Engineer: The target is a GNAT family N-acetyltransferase from Devosia, with this sequence: MAQARVAPQGVTFRAANAEDVDAIVDIFGRSRAVAMPFLPKLHTAEEDRGFIAGVISEARVTLVSLDKPIGFMAETEGWIDHLYLHPDFRGRGIGEALVRQAMARQGRLQLWCFAENYPARRFYERLSFAIERQTSGDNEEGLPDILYVWQREPA

The starting minibinder has 69 residues: MSRLEELREEILRLFFELKEVKGKDVDRHIELRRRIRELKIEYRALAKKEGVNVVELYAATYMNFHAAV

Predicted complex (target, then binder):
């Protein structure tokens, strides 16, 4: 079992609400542009905002902050639907802390990850997620993706 | 019913099913993603031709499922 990372001092976690939409949209856009430059540009800022507002209303969204919002995770029953960190705050145990919070709440988790996002793939595999399916790009982006699954081991 | 209205209704119906099958039928989920993408390509082309704004539909049926870190 991989050793848990301690979140950086000063990092806080809270539930997001509708007033957080613009902050989360900024994190979503900035993280994707830096971490996944291979993504096509498919949506307008207006579409992104509408999407994020829907995510906040329909999912458990955990907002991560220091002096300002720097990341978020959206989860639904059995899923990590989204996990994005500001690029400058990766590699500090924040992502692991978020995923372990989801693992504490749920006995089984699934997520989709782009096959070309090698850092994210290494991250999830280190946290004991395993490949369940691979696709050739049956998604809006037209890019191969991977269904990852984690399940809590029986005590 | 116009072709745009037919496409809009079909896209919304399939997107509802997509959410229903999530985590239950991965093969159907993948097929629905493909079908919705095809219909949205047709919808956008026709909407452009007819001067119809796509933002409301595309925000409501935004297909982003991916976690990153």
């Amino acid at each position: 079992m991989a050793q848990a990372r301690v979140a950086p001092q000063g990092v806080t976690f809270r539930a997001a609400n509708a007033e957080d939409v613009d902050a989360i949209v900024d994190i979503f856009g900035r993280s994707r542009a830096v971490a996944m430059p291979f993504l096509p540009k498919l949506h307008t800022a207006e579409e992104d905002r509408g999407f994020i507002a829907g995510v906040i209303s329909e999912a458990r969204v955990t907002l991560v902050s220091l002096d300002k919002p720097i990341g978020f995770m959206a989860e639904t029953e059995g899923w990590i639907d989204h996990l994005y960190l500001h690029p400058d705050f990766r590699g500090r145990g924040i992502g692991e802390a978020l995923v372990r919070q989801a693992m504490a709440r749920q006995g089984r988790l699934q997520l989709w990850c782009f096959a070309e996002n090698y850092p994210a793939r290494r991250f999830y595999e280190r946290l004991s997620f395993a490949i369940e399916r691979q696709t050739s790009g049956d998604n809006e982006e037209g890019l191969p993706d991977i269904l990852y699954v984690w399940q809590r081991e029986p005590a | 019913m116009s072709r745009l209205e037919e496409l809009r209704e079909e896209i919304l119906r399939l997107f509802f099913e997509l959410k229903e099958v999530k985590g239950k039928d991965v093969d159907r989920h993948i097929e629905l993603r493909r079908r919705i993408r095809e219909l949205k390509i047709e919808y956008r082309a026709l909407a452009k031709k007819e001067g119809v704004n796509v933002v409301e539909l595309y925000a409501a049926t935004y297909m982003n499922f991916h976690a990153a870190v």

What is the site like?

Analyst: The binder's tail threads between target strands carrying Asp81 and Trp112, while its helices meet acidic patches around target Glu47 and Glu140. All structures and binding outcomes here are computational estimates, and none has been measured.

Engineer: What does F65E do in the opening round?

Analyst: Predicted binding is improved, making this design the incumbent. In the binder's short strand, Phe65 rests against target Trp112, whereas glutamate only grazes it, Asp81 and His82. A polar residue may suit this spot, though these contacts don't explain the gain.

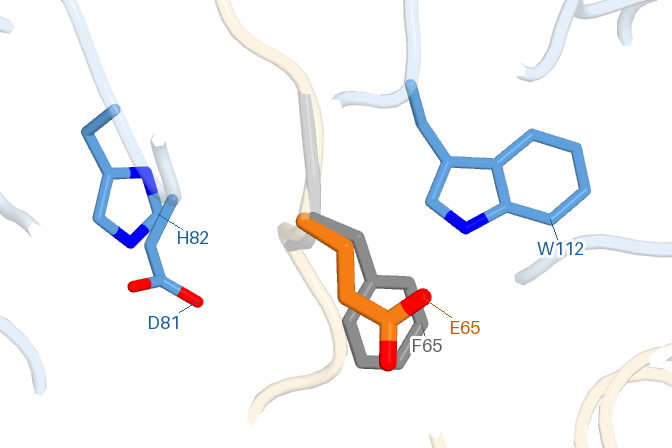
F65E is shown with the old side chain gray, the new one orange, and target Asp81, His82 and Trp112 blue. Dashes in these pictures mark polar contacts in a single prediction; a bond that most other predictions lack is treated as absent in the text.

Engineer: And N64S, next door?

Analyst: The modelled interaction gets stronger, so the mutation stays. Asparagine hydrogen-bonds to target His82 and Tyr84; serine bonds to Arg32 instead and still touches Phe51. Its compact hydroxyl may fit this space more comfortably.

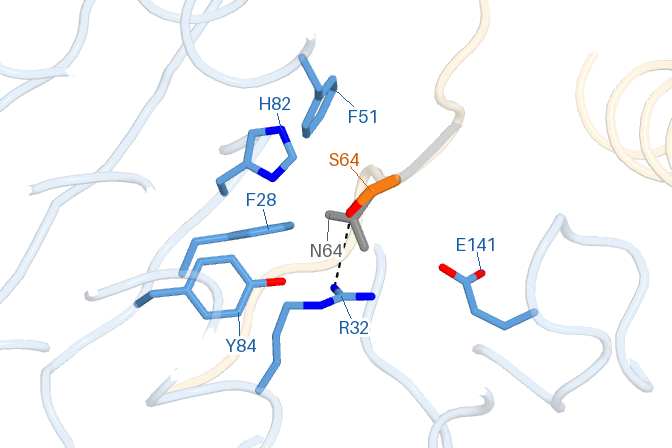
N64S is shown with target Phe28, Arg32, Phe51, His82 and Tyr84.

Engineer: What about I30E/H66Y?

Analyst: Predicted binding is unchanged, and the incumbent stands. In the binder's second helix, Glu30 trades isoleucine's contacts with target Trp112 and Asp138 for a salt bridge to Arg133. In the strand, Tyr66 preserves histidine's packing and hydrogen bond to target Asp145, suggesting either polar ring can serve.

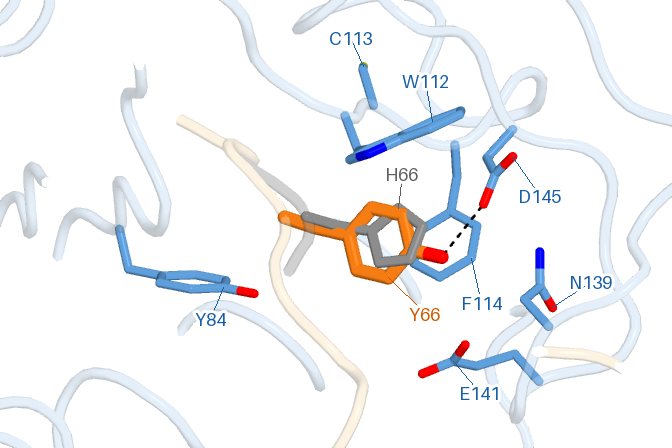
H66Y appears among target Tyr84, Trp112, Cys113, Phe114 and Asp145.

Engineer: How does K22R/Y58M fare?

Analyst: It is expected to be a stronger binder and becomes the incumbent. Binder loop residue Arg22, like lysine, lies against target Trp79 and pairs with Asp81. In the third helix, Met58 keeps tyrosine's contact with target Glu47 but loses His43. Arginine's flat, charged group may suit an indole beside an acid, but neither mutation is tested alone.

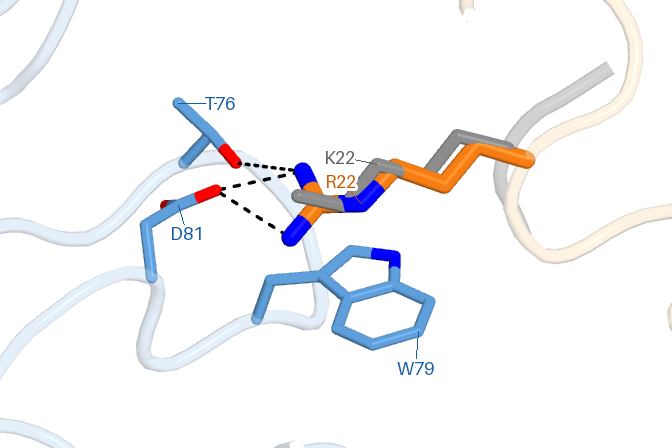
K22R is drawn beside target Thr76, Trp79 and Asp81.

Engineer: What happens with A59Y?

Analyst: It is predicted to be neutral and is not kept. This third-helix alanine meets target Glu47 and Gly50, and tyrosine also reaches Phe51. Binder Tyr62 loses touch with target Glu47, perhaps offsetting that addition.

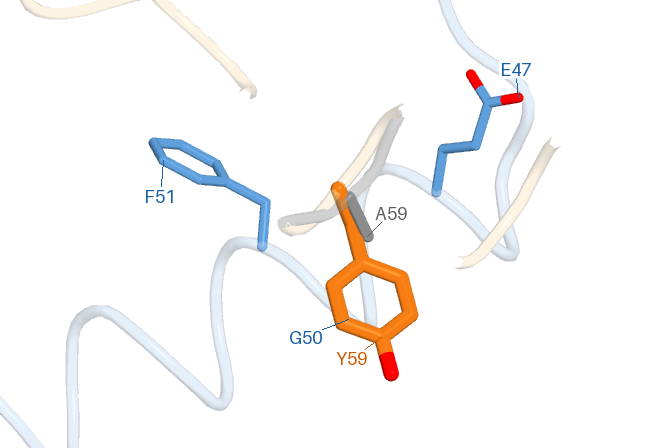
A59Y is shown with target Glu47, Gly50 and Phe51.

Engineer: And V69L, at the binder's tip?

Analyst: Predicted binding is about the same, so valine stays. Leucine retains target Phe123 and a backbone hydrogen bond to Arg90, exchanging Tyr124 for Leu83 and Leu85. One set of hydrophobic neighbors seems as good as the other.

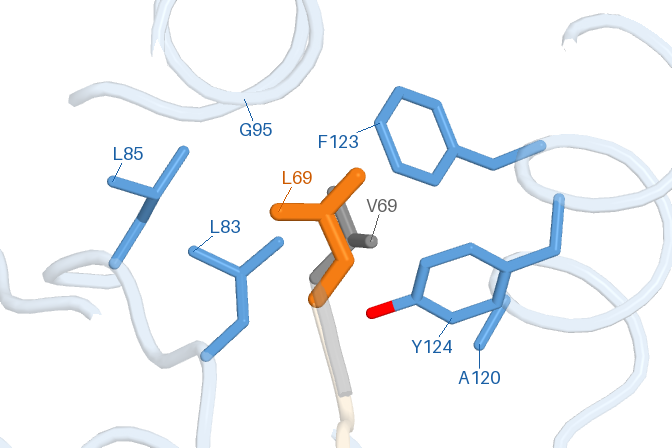
V69L appears among target Leu83, Leu85, Phe123 and Tyr124.

Engineer: What does R34T do?

Analyst: The modelled interaction holds steady, and arginine remains. From the second helix it leans on target Asp138, while threonine scarcely reaches Asp138 or Asn139. That contact appears dispensable.

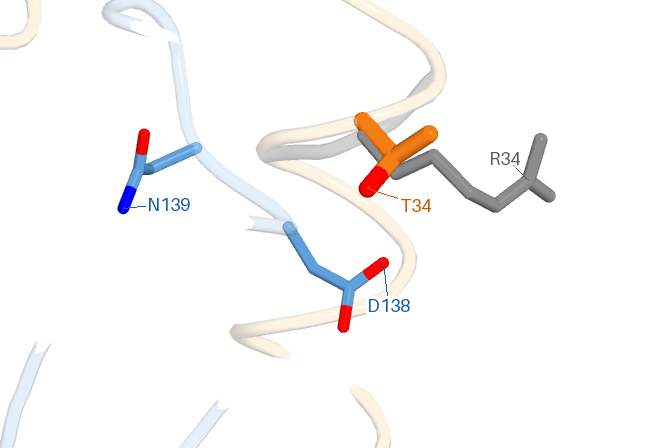
R34T is drawn beside target Asp138 and Asn139.

Engineer: How about V55S/E65F?

Analyst: This variant is predicted to bind worse and is dropped. In the third helix, Ser55 replaces valine's packing against target Glu46 and Glu47 with a hydrogen bond to Glu47. Binder Phe65 touches target Trp112, as glutamate now does, but binder Ser64 loses its bond to target Arg32. The result fits the earlier preference for glutamate, though either mutation could contribute.

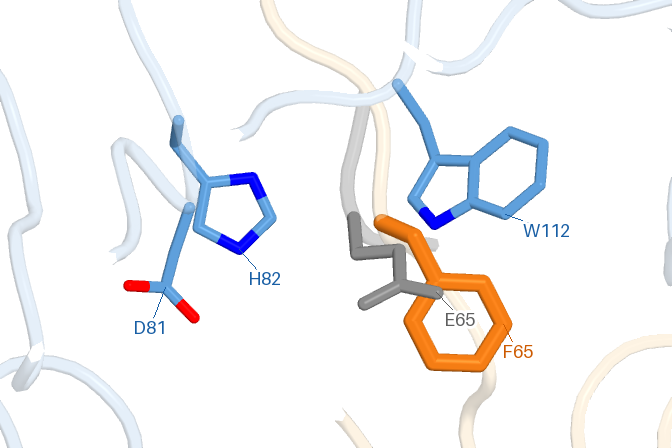
E65F is shown with target Asp81, His82 and Trp112.

Engineer: What comes of R34A/M63P?

Analyst: Predicted binding is unchanged, so neither is adopted. Binder Ala34 still touches target Asp138. In the loop before the strand, Pro63 stays against target Glu140 but lacks methionine's backbone hydrogen bond to it. New hydrogen bonds from binder Tyr62 may compensate.

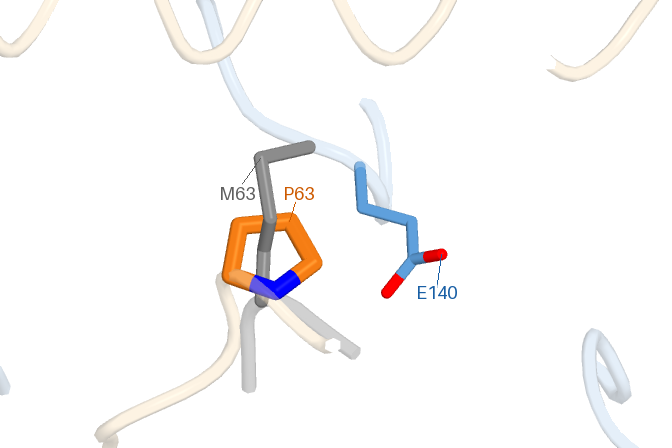
M63P appears beside target Glu140.

Engineer: And M58V?

Analyst: It is predicted to be neutral, leaving methionine in place. Both side chains contact target Glu47, so methionine's extra length seems unnecessary.

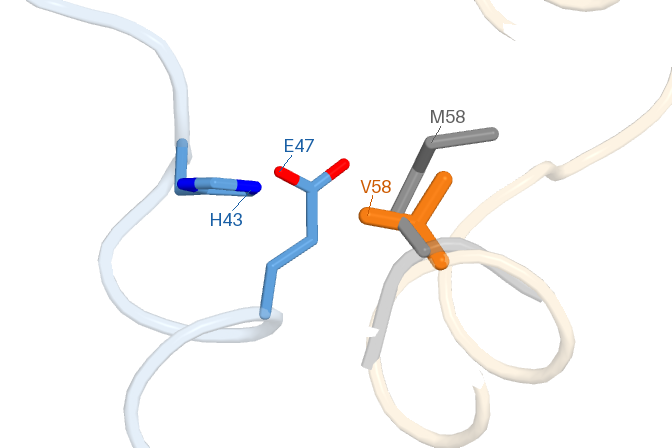
M58V is drawn with target His43 and Glu47.

Engineer: What about R22V?

Analyst: Predicted binding is greatly reduced, and arginine stays. Valine still touches target Trp79 but cannot form the salt bridge to Asp81, which points to that charge pair as an anchor. Binder Tyr62 and Glu65 also lose contact with target Phe28 and Trp112, respectively.

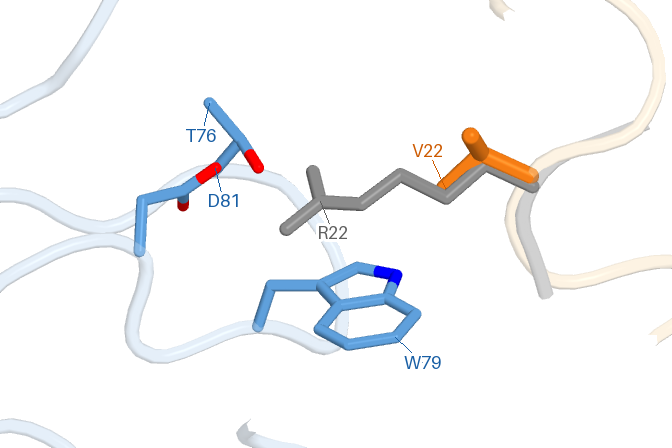
R22V is shown with target Thr76, Trp79 and Asp81.

Engineer: How does the round with D27Q/E65Q go?

Analyst: The modelled interaction is about as strong, and the incumbent holds. In the second helix, Gln27 turns aspartate's salt bridge with target Arg133 into a hydrogen bond. Binder Gln65 only brushes target Trp112, where glutamate makes fuller contact. Neither negative charge appears essential.

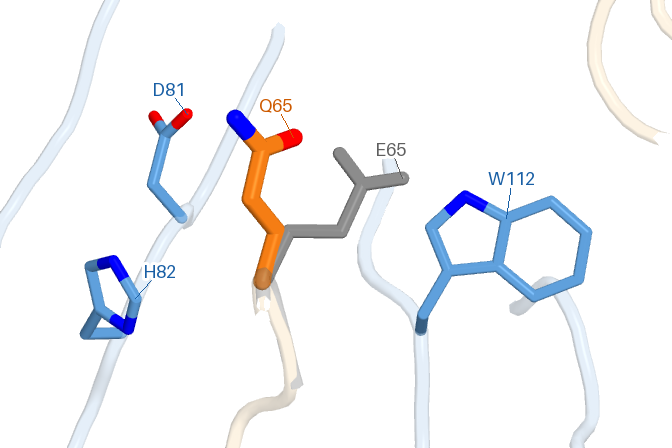
E65Q appears with target Asp81, His82 and Trp112.

Engineer: What does V69I do?

Analyst: It is predicted to be neutral and is set aside. Isoleucine keeps target Phe123 and adds Leu85 and Ala120, giving up Tyr124 and the backbone bond to Arg90. This pocket seems to accept various branched hydrophobic residues.

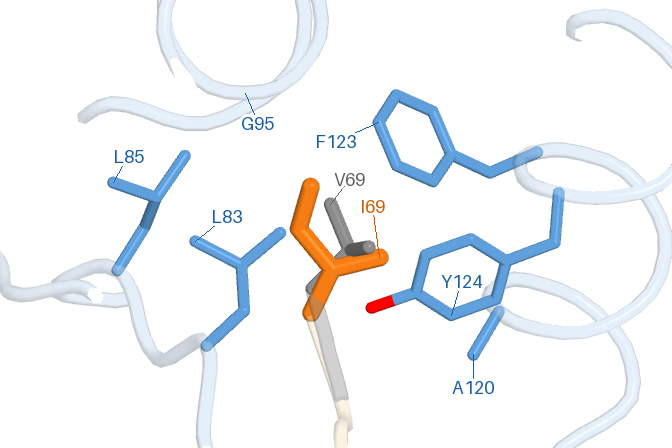
V69I is drawn among target Leu85, Ala120, Phe123 and Tyr124.

Engineer: And K40M/H66L?

Analyst: The modelled interaction gets much weaker, so both are discarded. In the second helix, Met40 forfeits lysine's salt bridge with target Glu140 and finds no stable partner. Binder Leu66 shifts toward target Ile80, His82 and Leu111, losing histidine's packing around Trp112 and Phe114 and its bond to Asp145. Either loss could be costly, and their effects can't be separated.

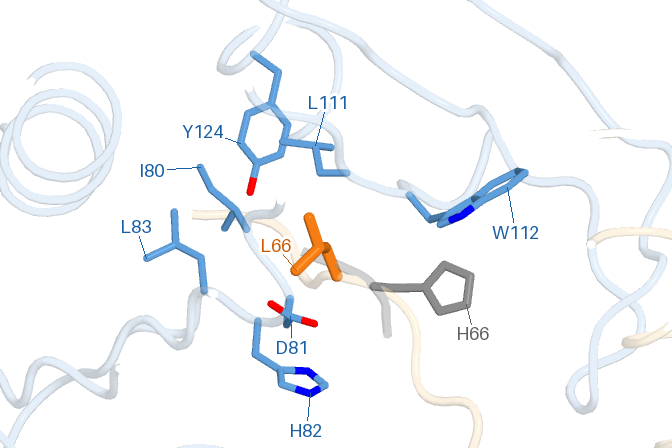
H66L is shown with target Ile80, His82, Leu111 and Trp112.

Engineer: What happens with H29F/T61V?

Analyst: The pair is predicted to be beneficial and is carried forward. In the second helix, Phe29 meets target Trp112 as histidine does, perhaps offering a better nonpolar face. Binder position 61 has no lasting target contact either way, so valine might act through its own helix. Neither can take sole credit.

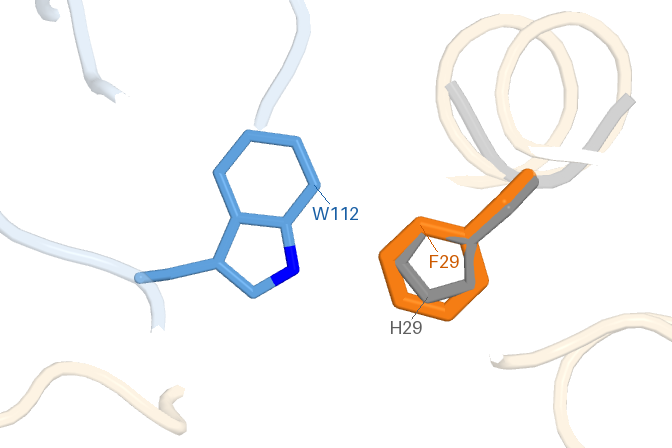
H29F appears beside target Trp112.

Engineer: How about F29L/H66F?

Analyst: It is expected to be a weaker binder and is dropped. Binder Leu29 still contacts target Trp112, without an aromatic ring. Binder Phe66 keeps histidine's neighbors but cannot hydrogen-bond to target Asp145. The tolerated tyrosine retains that bond, making its loss a plausible cause, although Leu29 may share the blame.

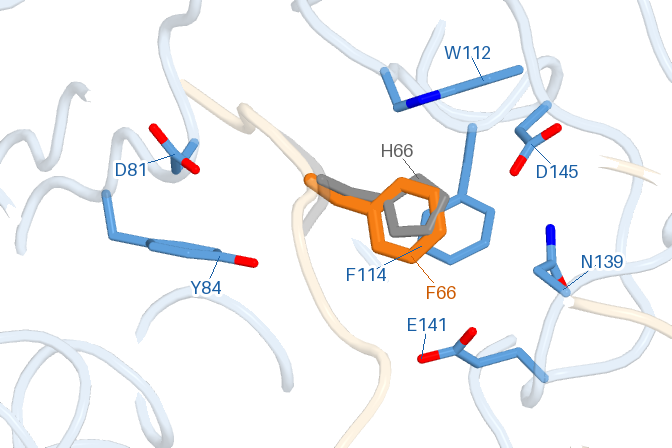
H66F is drawn among target Tyr84, Trp112, Phe114 and Asp145.

Engineer: What comes of R34T/A67S?

Analyst: Predicted binding is unchanged, and neither is kept. Binder Thr34 again makes only glancing contact with target Asp138. In the tail, Ser67 retains alanine's backbone pairing with target Trp112, loses Leu111 and hydrogen-bonds to the Leu83 backbone, apparently an even trade.

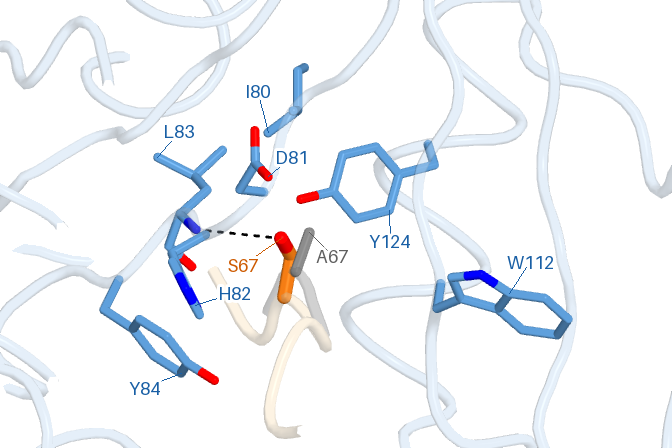
A67S is shown with target Leu83, Trp112 and Tyr124.

Engineer: And Y62N?

Analyst: It is predicted to be neutral, so tyrosine stays. This binder loop residue touches target Phe28, His43 and Phe51 and hydrogen-bonds to Asp48, whereas asparagine retains only Phe51. The contacts don't readily explain why this costs so little.

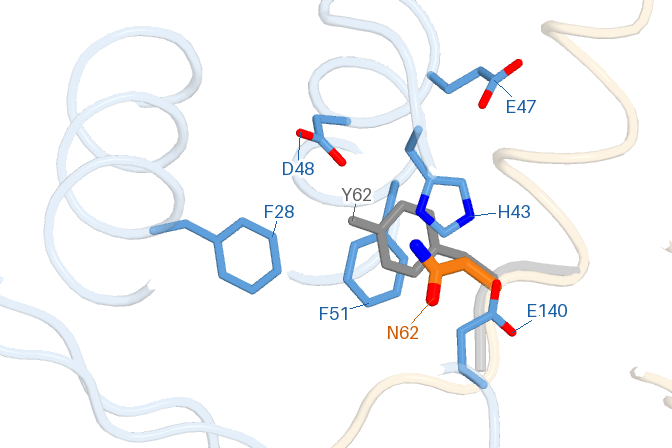
Y62N appears with target Phe28, His43, Asp48 and Phe51.

Engineer: Which design comes out best overall?

Analyst: The one carrying K22R/H29F/Y58M/T61V/N64S/F65E is predicted to bind far better than the start, with a confidently modelled interface. Its sequence is: MSRLEELREEILRLFFELKEVRGKDVDRFIELRRRIRELKIEYRALAKKEGVNVVELMAAVYMSEHAAV

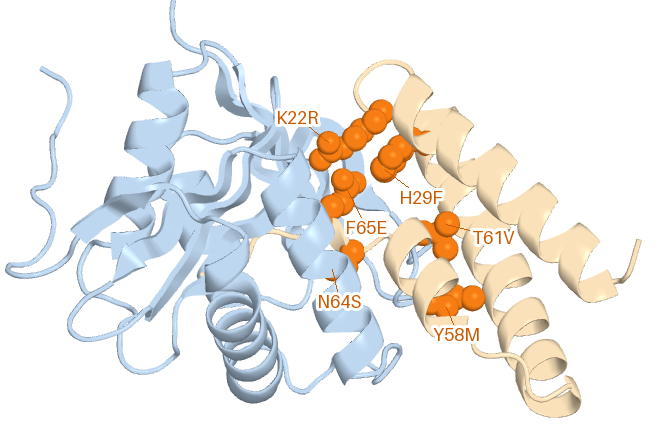
The final complex shows the target in pale blue and the binder in pale orange, with mutated side chains as orange spheres.

Engineer: So what does this target want from a binder?

Analyst: The predictions favor a positive residue at binder position 22, paired with target Asp81, and a hydrogen-bonding ring at 66, reaching target Asp145. In the binder's strand they prefer serine to asparagine at 64, and a polar residue to phenylalanine at 65. Binder Phe29 against target Trp112 and binder Lys40 against target Glu140 look worth keeping, though that evidence comes from paired mutations.

Binder positions 34, 58, 59 and 62 tolerate the changes tried, and 69 accepts valine, leucine or isoleucine. Extra contact alone brings no assured gain. The predictions argue most clearly against removing the charge at 22 and, less directly, against a purely nonpolar side chain at 66.